# Binding a Pelagibacterium response regulator receiver domain

How does a small protein cover a surface that is both greasy and acidic? This site on the receiver domain of a Pelagibacterium response regulator sets methionine, tyrosine, valine and alanine beside aspartate and glutamate. A binder has to bury the nonpolar groups without stranding the charges.

The target sequence: MDVSAGMLAGKRVLVVEDEVMIAYDVAASLTEAGALVVGPCTTVEQAYTVAQTEEIDVALLDVDVAGREVFPVAEVLDRRRIAFMFYTGRPQRERLTADFAHAPVCTKPVRLETLVEALAVLARVPA

The starting design, an 82-residue minibinder, meets it with an N-terminal loop and two helices: SPKFKYVGFAANLTKKQLKKMVKEIKDRLKKASEGSRELKKLQFLIGVFKINGLIPPIPPDKDLSKKEMKKLLEKALKVLDQ

Co-folded model of the target and the binder:
């Protein structure tokens, strides 16, 4: 039984991740949960444009994306009052605790079901 | 609702990224059991190659076998090598 089914029904979820297999494994799990995946975006430039222009209910952001940090994207999402969380292998970053303490951080690796559950909570909580 | 509403981003993957995906899916396919959740996930990932024009549309109402998926991956690789 897939207990995550429908948890993100109709929610638009931005995914920013430069490792293509990770990005699409995440997208598969989100889609199984009923989400409409925005992206996946594999560069900060692509993600920045998407974060400014698209309908997004919640976002999942890797901190390091193709040699760049995702924080400009996170700043846009904050200004738009779009909830997000970080999913990263390098969680010890000053910016995460200094500027983005309000956003959950999930350290890689974690079960994709755990990510889906966390995103579903964020998508239902007003920013 | 379409699973990849923003198809353009999925269609913008490079040949290098797509070849890497083919290799990794093939490796995982070898280990996956028929009828497993992993096999279903791999079938979903193969949909990226349809979006990128590398394989033909597949009937959406059937679970593909490992053999069928392997054939689709070889088709995708042939197109990528052109």
């Amino acid at each position: 039984m897939d207990v995550s089914a429908g948890m993100l029904a109709g929610k638009r979820v931005l995914v920013v991740e430069d490792e293509v297999m990770i990005a699409y494994d995440v997208a598969a799990s989100l889609t199984e949960a009923g989400a409409l995946v925005v992206g996946p975006c594999t560069t900060v430039e692509q993600a920045y444009t998407v974060a400014q222009t698209e309908e997004i209910d919640v976002a999942l952001l890797d901190v390091d994306v193709a040699g760049r940090e995702v924080f400009p994207v996170a700043e846009v999402l904050d200004r738009r009052r779009i909830a997000f969380m970080f999913y990263t292998g390098r969680p010890q970053r000053e910016r995460l605790t200094a500027d983005f303490a309000h956003a959950p951080v999930c350290t890689k690796p974690v079960r994709l079901e755990t990510l889906v559950e966390a995103l579903a909570v964020l998508a239902r909580v007003p920013a | 609702s379409p699973k990849f509403k923003y198809v353009g981003f999925a269609a913008n993957l490079t040949k290098k990224q797509l070849k890497k995906m083919v290799k990794e899916i093939k490796d995982r396919l070898k280990k996956a059991s028929e009828g497993s959740r992993e096999l279903k996930k791999l079938q979903f990932l193969i949909g990226v190659f349809k979006i990128n024009g590398l394989i033909p549309p597949i009937p959406p109402d059937k679970d593909l076998s490992k053999k069928e998926m392997k054939k689709l991956l070889e088709k995708a690789l042939k197109v990528l090598d052109q």

Every structure and binding outcome here comes from computation, not experiment. Each design is compared with its parent, the best design so far.

## The loop and the helix faces

What does Phe9 to Met do in the binder's loop? It is predicted to improve binding and is kept. Phe9 rests against the target's Gln46 and Val50, whereas methionine only grazes Gly39, Pro40, Cys41 and Val50. Such light contacts do not explain the gain.

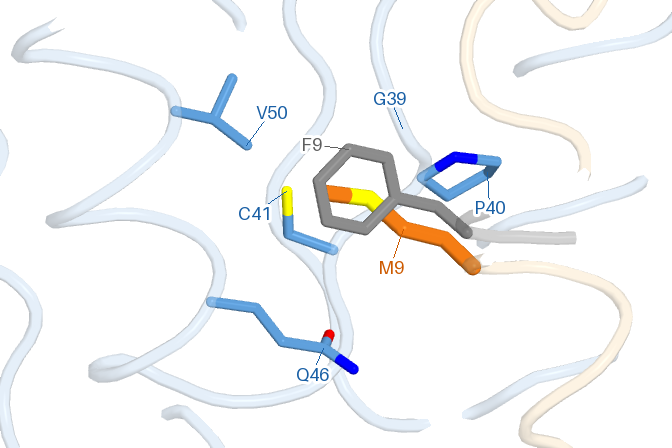
Phe9 to Met near the target's Pro40, Gln46 and Val50, with the old side chain gray, the new one orange and target residues blue. The close-ups each come from a single predicted structure, whose polar contacts are dashed; a bond that most other predictions lack is treated as absent in the text.

How does Gln17 to Glu fare in helix 1? It is expected to hurt, so glutamine stays. Gln17 lies against the target's Val20, and the variant cannot be placed reliably. A negative charge may be unwelcome beside that valine and the neighbouring Glu19.

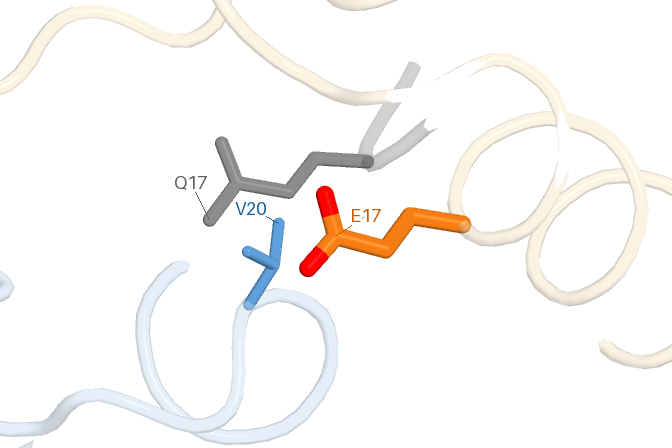
Gln17 to Glu beside the target's Val20.

What about Lys41 to His in helix 2? Predicted binding is improved, and this design becomes the parent. Lysine forms a salt bridge with the target's Asp25 and packs against Asp25 and Ala28. Histidine keeps that packing and hydrogen-bonds to Asp25, although the binder's Arg37 loses touch with the target's Asp2. A compact polar ring may fit here better than a long charged chain.

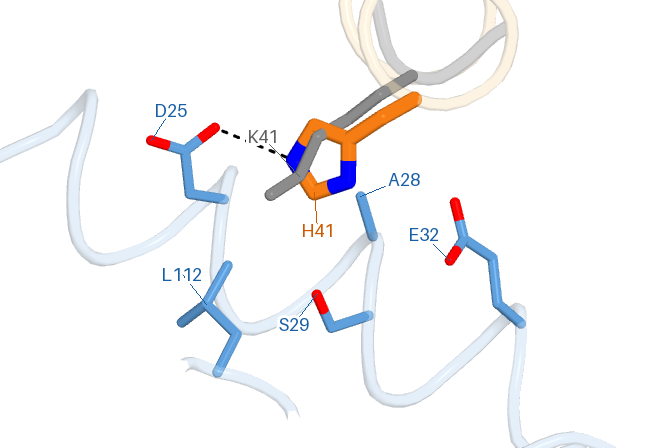
Lys41 to His with the target's Asp25, Ala28, Ser29 and Glu32.

What follows from Met21 to Ile in helix 1? The design is expected to be a much weaker binder and is dropped. The binder's methionine nestles among the target's Val20, Met21 and Tyr24, while isoleucine yields no dependable pose. The shorter, branched side chain may fill this patch poorly.

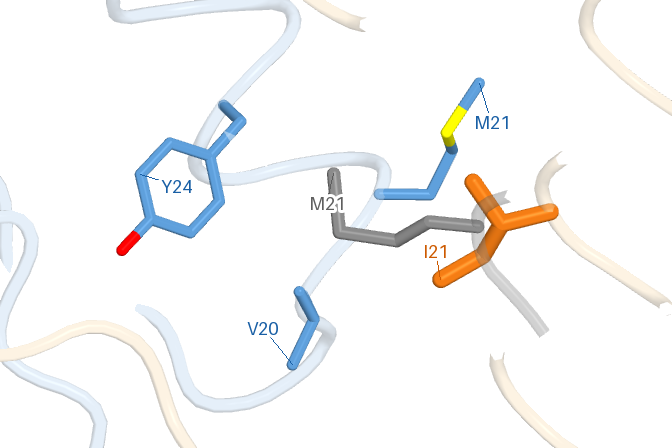
The binder's Met21 to Ile facing the target's Val20, Met21 and Tyr24.

How do Lys3 to Leu and Tyr6 to Asp behave together in the loop? Predicted binding is essentially unchanged, and neither is kept. Position 3 trades a faint touch on the target's Leu36 for packing on Thr31. Aspartate gives up the tyrosine's contacts with Tyr24, Ala27, Val37 and Pro40, and the binder's Ala10 and Ile25 also lose contacts. Gains and losses may cancel, but the two edits cannot be separated.

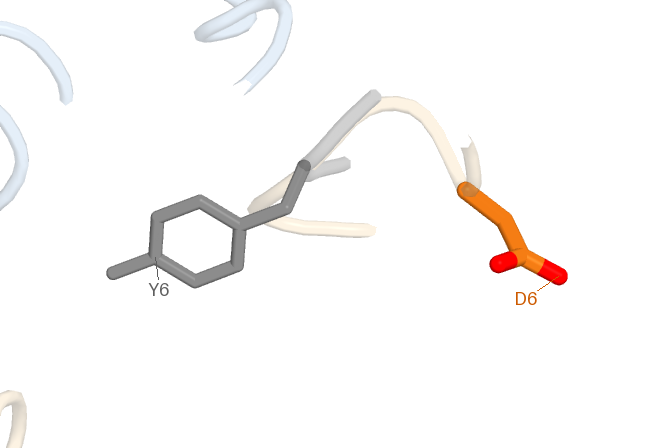
Tyr6 to Asp, with the old binder laid onto the new pose and no target residue near enough to draw.

## The acidic residues and their surroundings

What happens with Glu24 to Lys and Arg28 to Asn in helix 1? The pair is predicted to impair binding severely and is discarded. In the parent, Glu24 leans on the target's Met21 and Arg28 forms a salt bridge with Asp25. The variant has no trustworthy pose. Losing that bridge is a plausible cause, though either edit could contribute.

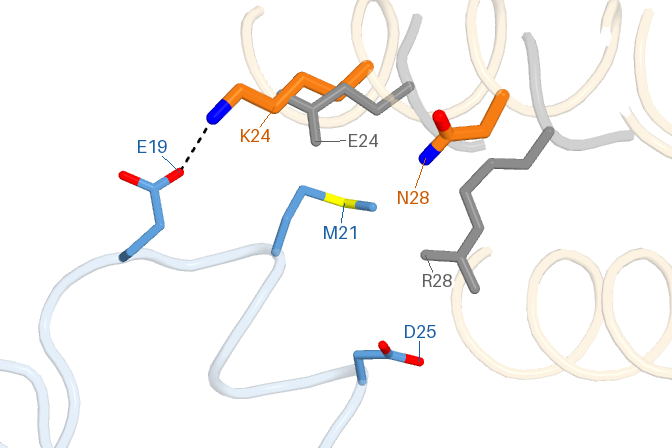
Glu24 to Lys and Arg28 to Asn near the target's Glu19, Met21 and Asp25.

And Glu24 to Asn with Phe44 to Met, one in each helix? Together they are predicted to be beneficial, and both carry forward. Asn24 still touches the target's Met21. Position 44 shifts from Ala27, Ala28 and Thr31 to Ala28, Thr31 and Glu32, while the binder's Arg37 loses its salt bridge with Glu32. Shedding a negative charge near an acidic surface could help, as could more flexible packing, so neither edit earns the credit alone.

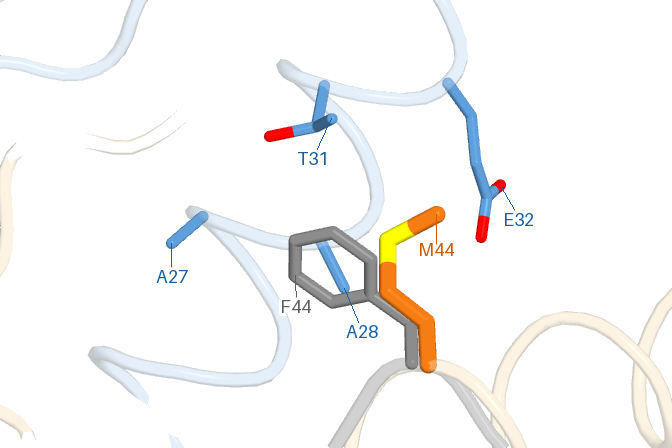
Phe44 to Met against the target's Ala27, Ala28, Thr31 and Glu32.

What does Phe4 to Leu do in the loop? It is predicted to be neutral, and phenylalanine remains. The ring only brushes the target's Leu36 in this parent, so there may be little to lose. Leucine makes no lasting contact, and the binder's Tyr6 comes away from Pro40.

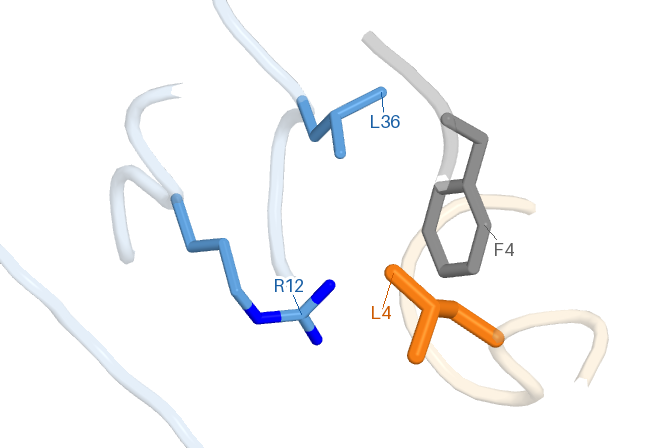
Phe4 to Leu near the target's Arg12 and Leu36, with the old binder laid onto the new pose.

How does Arg37 to Met fare in helix 2? Predicted binding is reduced, so the parent stands. Arginine just skims the target's Asp2 and Glu32, whereas methionine packs against Met1. Positive charge near these acids may be useful even without a steady salt bridge.

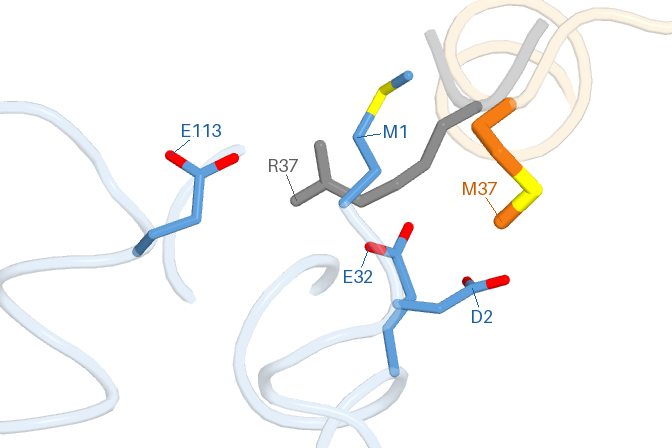
Arg37 to Met among the target's Met1, Asp2, Glu32 and Glu113.

What comes of Arg28 to His in helix 1? It is expected to hurt badly and is not kept. The salt bridge with the target's Asp25 gives way to a complex that cannot be modelled with confidence. Histidine, like the asparagine tried earlier, is shorter and largely uncharged, which suggests that this position needs arginine's reach and charge.

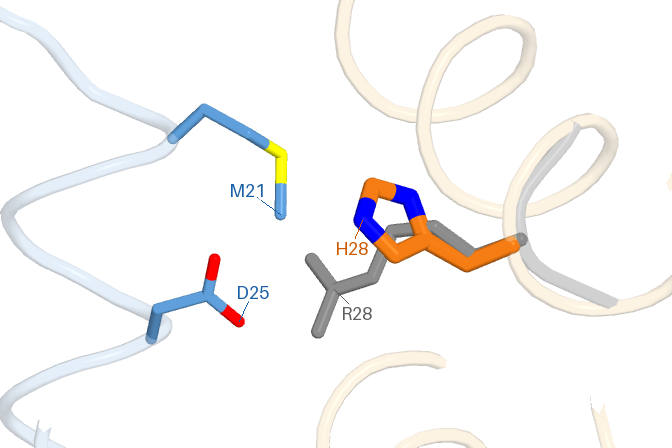
Arg28 to His near the target's Met21 and Asp25, with the variant laid onto the earlier design's pose.

What about His41 to Arg in helix 2? Predicted binding is sharply reduced, and histidine stays. In this parent it hydrogen-bonds to the target's Asp25 and Glu32 and packs against both, as well as Ala28 and Ser29. Arginine gains a salt bridge with Glu32 and a hydrogen bond to Ser29 but abandons Asp25. The binder's Leu45 also leaves Asp25, and Tyr6 leaves Pro40. As with lysine, fit seems to matter more here than charge.

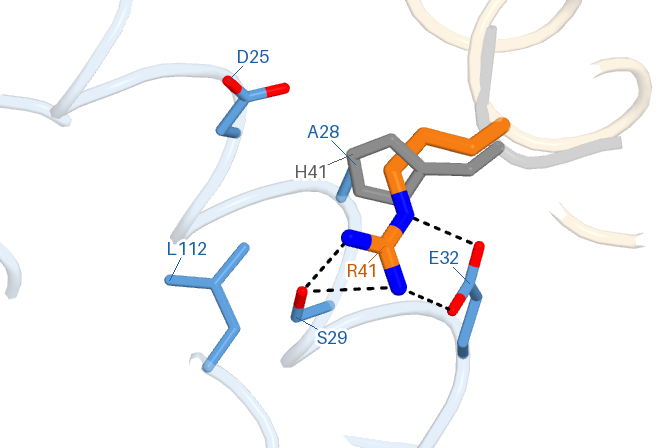
His41 to Arg with the target's Asp25, Ala28, Ser29 and Glu32.

What does Met21 to Ile do in the current parent? It is predicted to impair binding and is set aside. This time there is a pose to inspect: isoleucine touches the target's Val20 and Met21 but misses Tyr24. The binder's Leu13 picks up Val20, while Gln17 loses it and Lys20 loses its salt bridge with Glu19. Both isoleucine designs point to a need for methionine's length and flexibility.

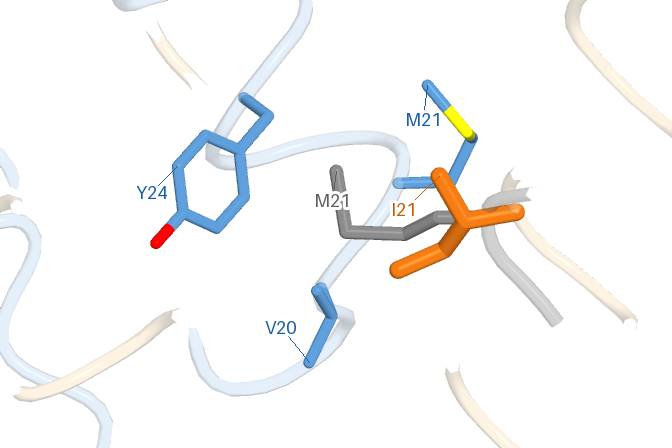
The binder's Met21 to Ile beside the target's Val20, Met21 and Tyr24.

## The loop and helix 1

How does Tyr6 to Phe behave in the loop? The edit is expected to help and is adopted. Tyrosine here contacts the target's Tyr24 and Pro40. Phenylalanine adds Ala27 and Val37, and the binder's Phe4 gains Ala28. Without its hydroxyl, the ring may settle better into this nonpolar patch, although the earlier aspartate design shows that a ring is not always required.

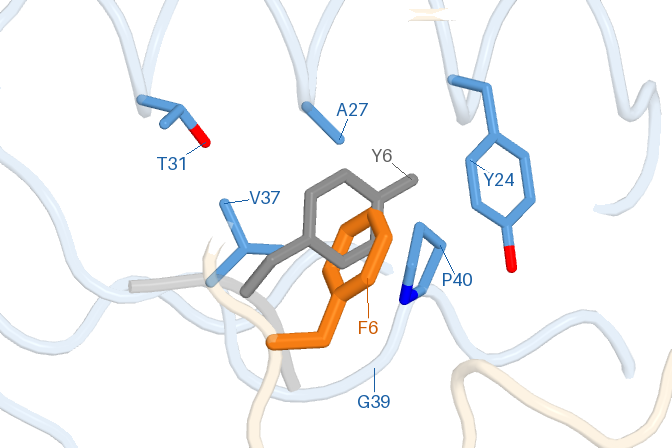
Tyr6 to Phe among the target's Tyr24, Ala27, Val37 and Pro40.

What follows from Met9 to Pro in the same loop? This design is expected to be a stronger binder and becomes the parent. Methionine, now resting on the target's Gln46, gives way to a proline against Val50 and Glu54. The binder's Phe6 loses Ala27, and Val7 loses a backbone hydrogen bond with Gly39. Proline may stiffen the loop in a useful shape, but the contacts alone do not settle why it is favored.

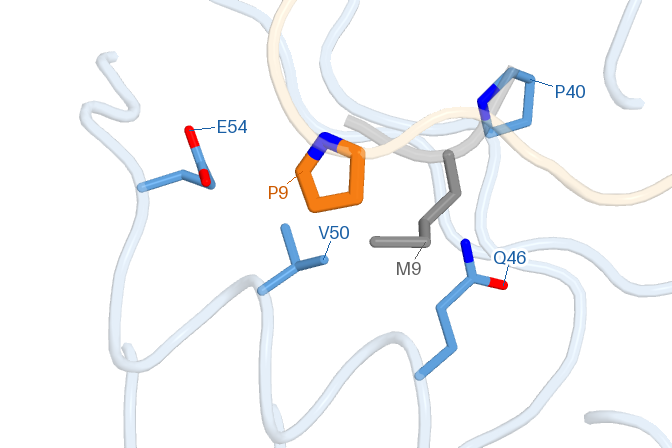
Met9 to Pro near the target's Pro40, Gln46, Val50 and Glu54.

What about Asn24 to Trp in helix 1? It is predicted to be deleterious, so asparagine stays. Tryptophan keeps the contact with the target's Met21 and adds Asp25. The binder's Leu13, His41 and Leu45 gain contacts, but its Phe4 loses Tyr24, its Pro9 loses Glu54, and its Met21 parts from the target's Met21. The bulky ring may displace better packing than it supplies.

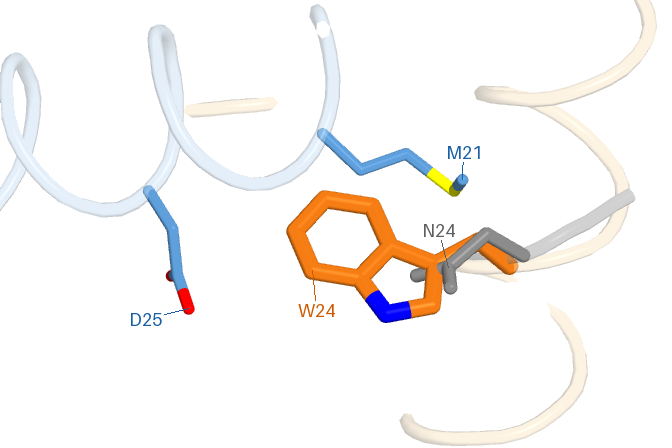
Asn24 to Trp beside the target's Met21 and Asp25.

What does Ala11 to Ser do in the loop? Predicted binding is about the same, and the edit is not kept. Alanine lightly touches the target's Tyr24, Pro40 and Gln46, while serine hydrogen-bonds to the backbone of Pro40. That bond may only repay the cost of taking a hydroxyl out of water.

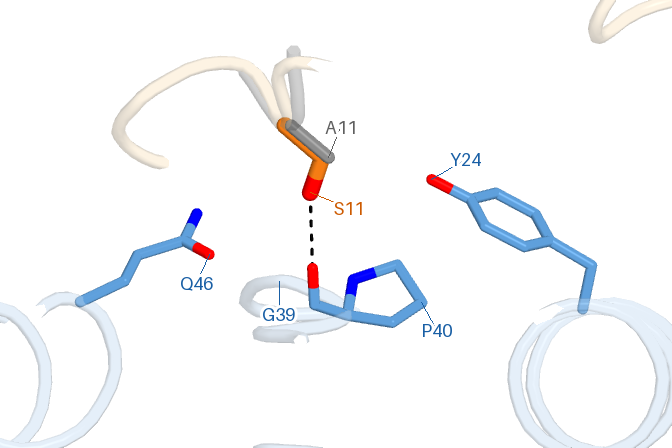
Ala11 to Ser near the target's Tyr24, Gly39, Pro40 and Gln46.

## The whole interface

The best design overall is the one that introduces Pro9, and it also carries Phe6, Asn24, His41 and Met44. It has a confidently modelled interface and is expected to be a much stronger binder than the start.

Its sequence: SPKFKFVGPAANLTKKQLKKMVKNIKDRLKKASEGSRELKHLQMLIGVFKINGLIPPIPPDKDLSKKEMKKLLEKALKVLDQ

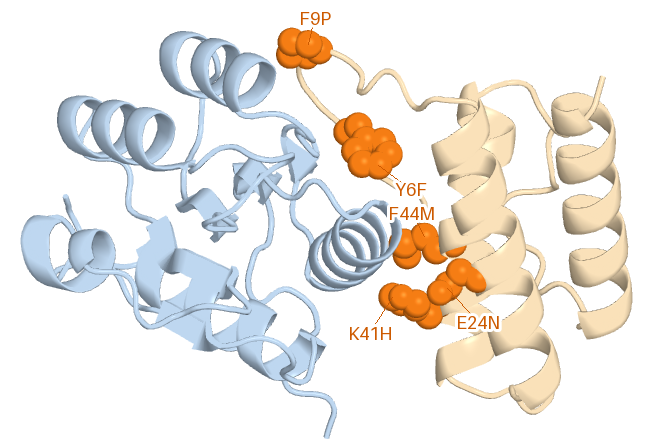
The final complex, with the target pale blue, the binder pale orange and side chains that differ from the start as orange spheres.

So what does this target want from a binder? The predictions favor nonpolar cover for the target's Val20, Met21 and Tyr24, centred on a flexible methionine at binder position 21, with neutral Gln17, Leu13, Leu45 and Val48 alongside. In the loop they favor phenylalanine at 6 and proline at 9, while the binder's Lys5 and Val7 form backbone hydrogen bonds with the target's Val37.

The target's Asp25 is best served by a long, charged arginine at 28 and a compact histidine at 41. The binder's Lys20 pairs with Glu19, and Arg37 is worth keeping. Asn24 and Met44 are supported only as a pair.

The predictions argue against glutamate at 17, isoleucine at 21, tryptophan at 24, histidine at 28, methionine at 37 and arginine at 41. An added contact or salt bridge is no assurance of better predicted binding, especially when it unsettles the contacts around it.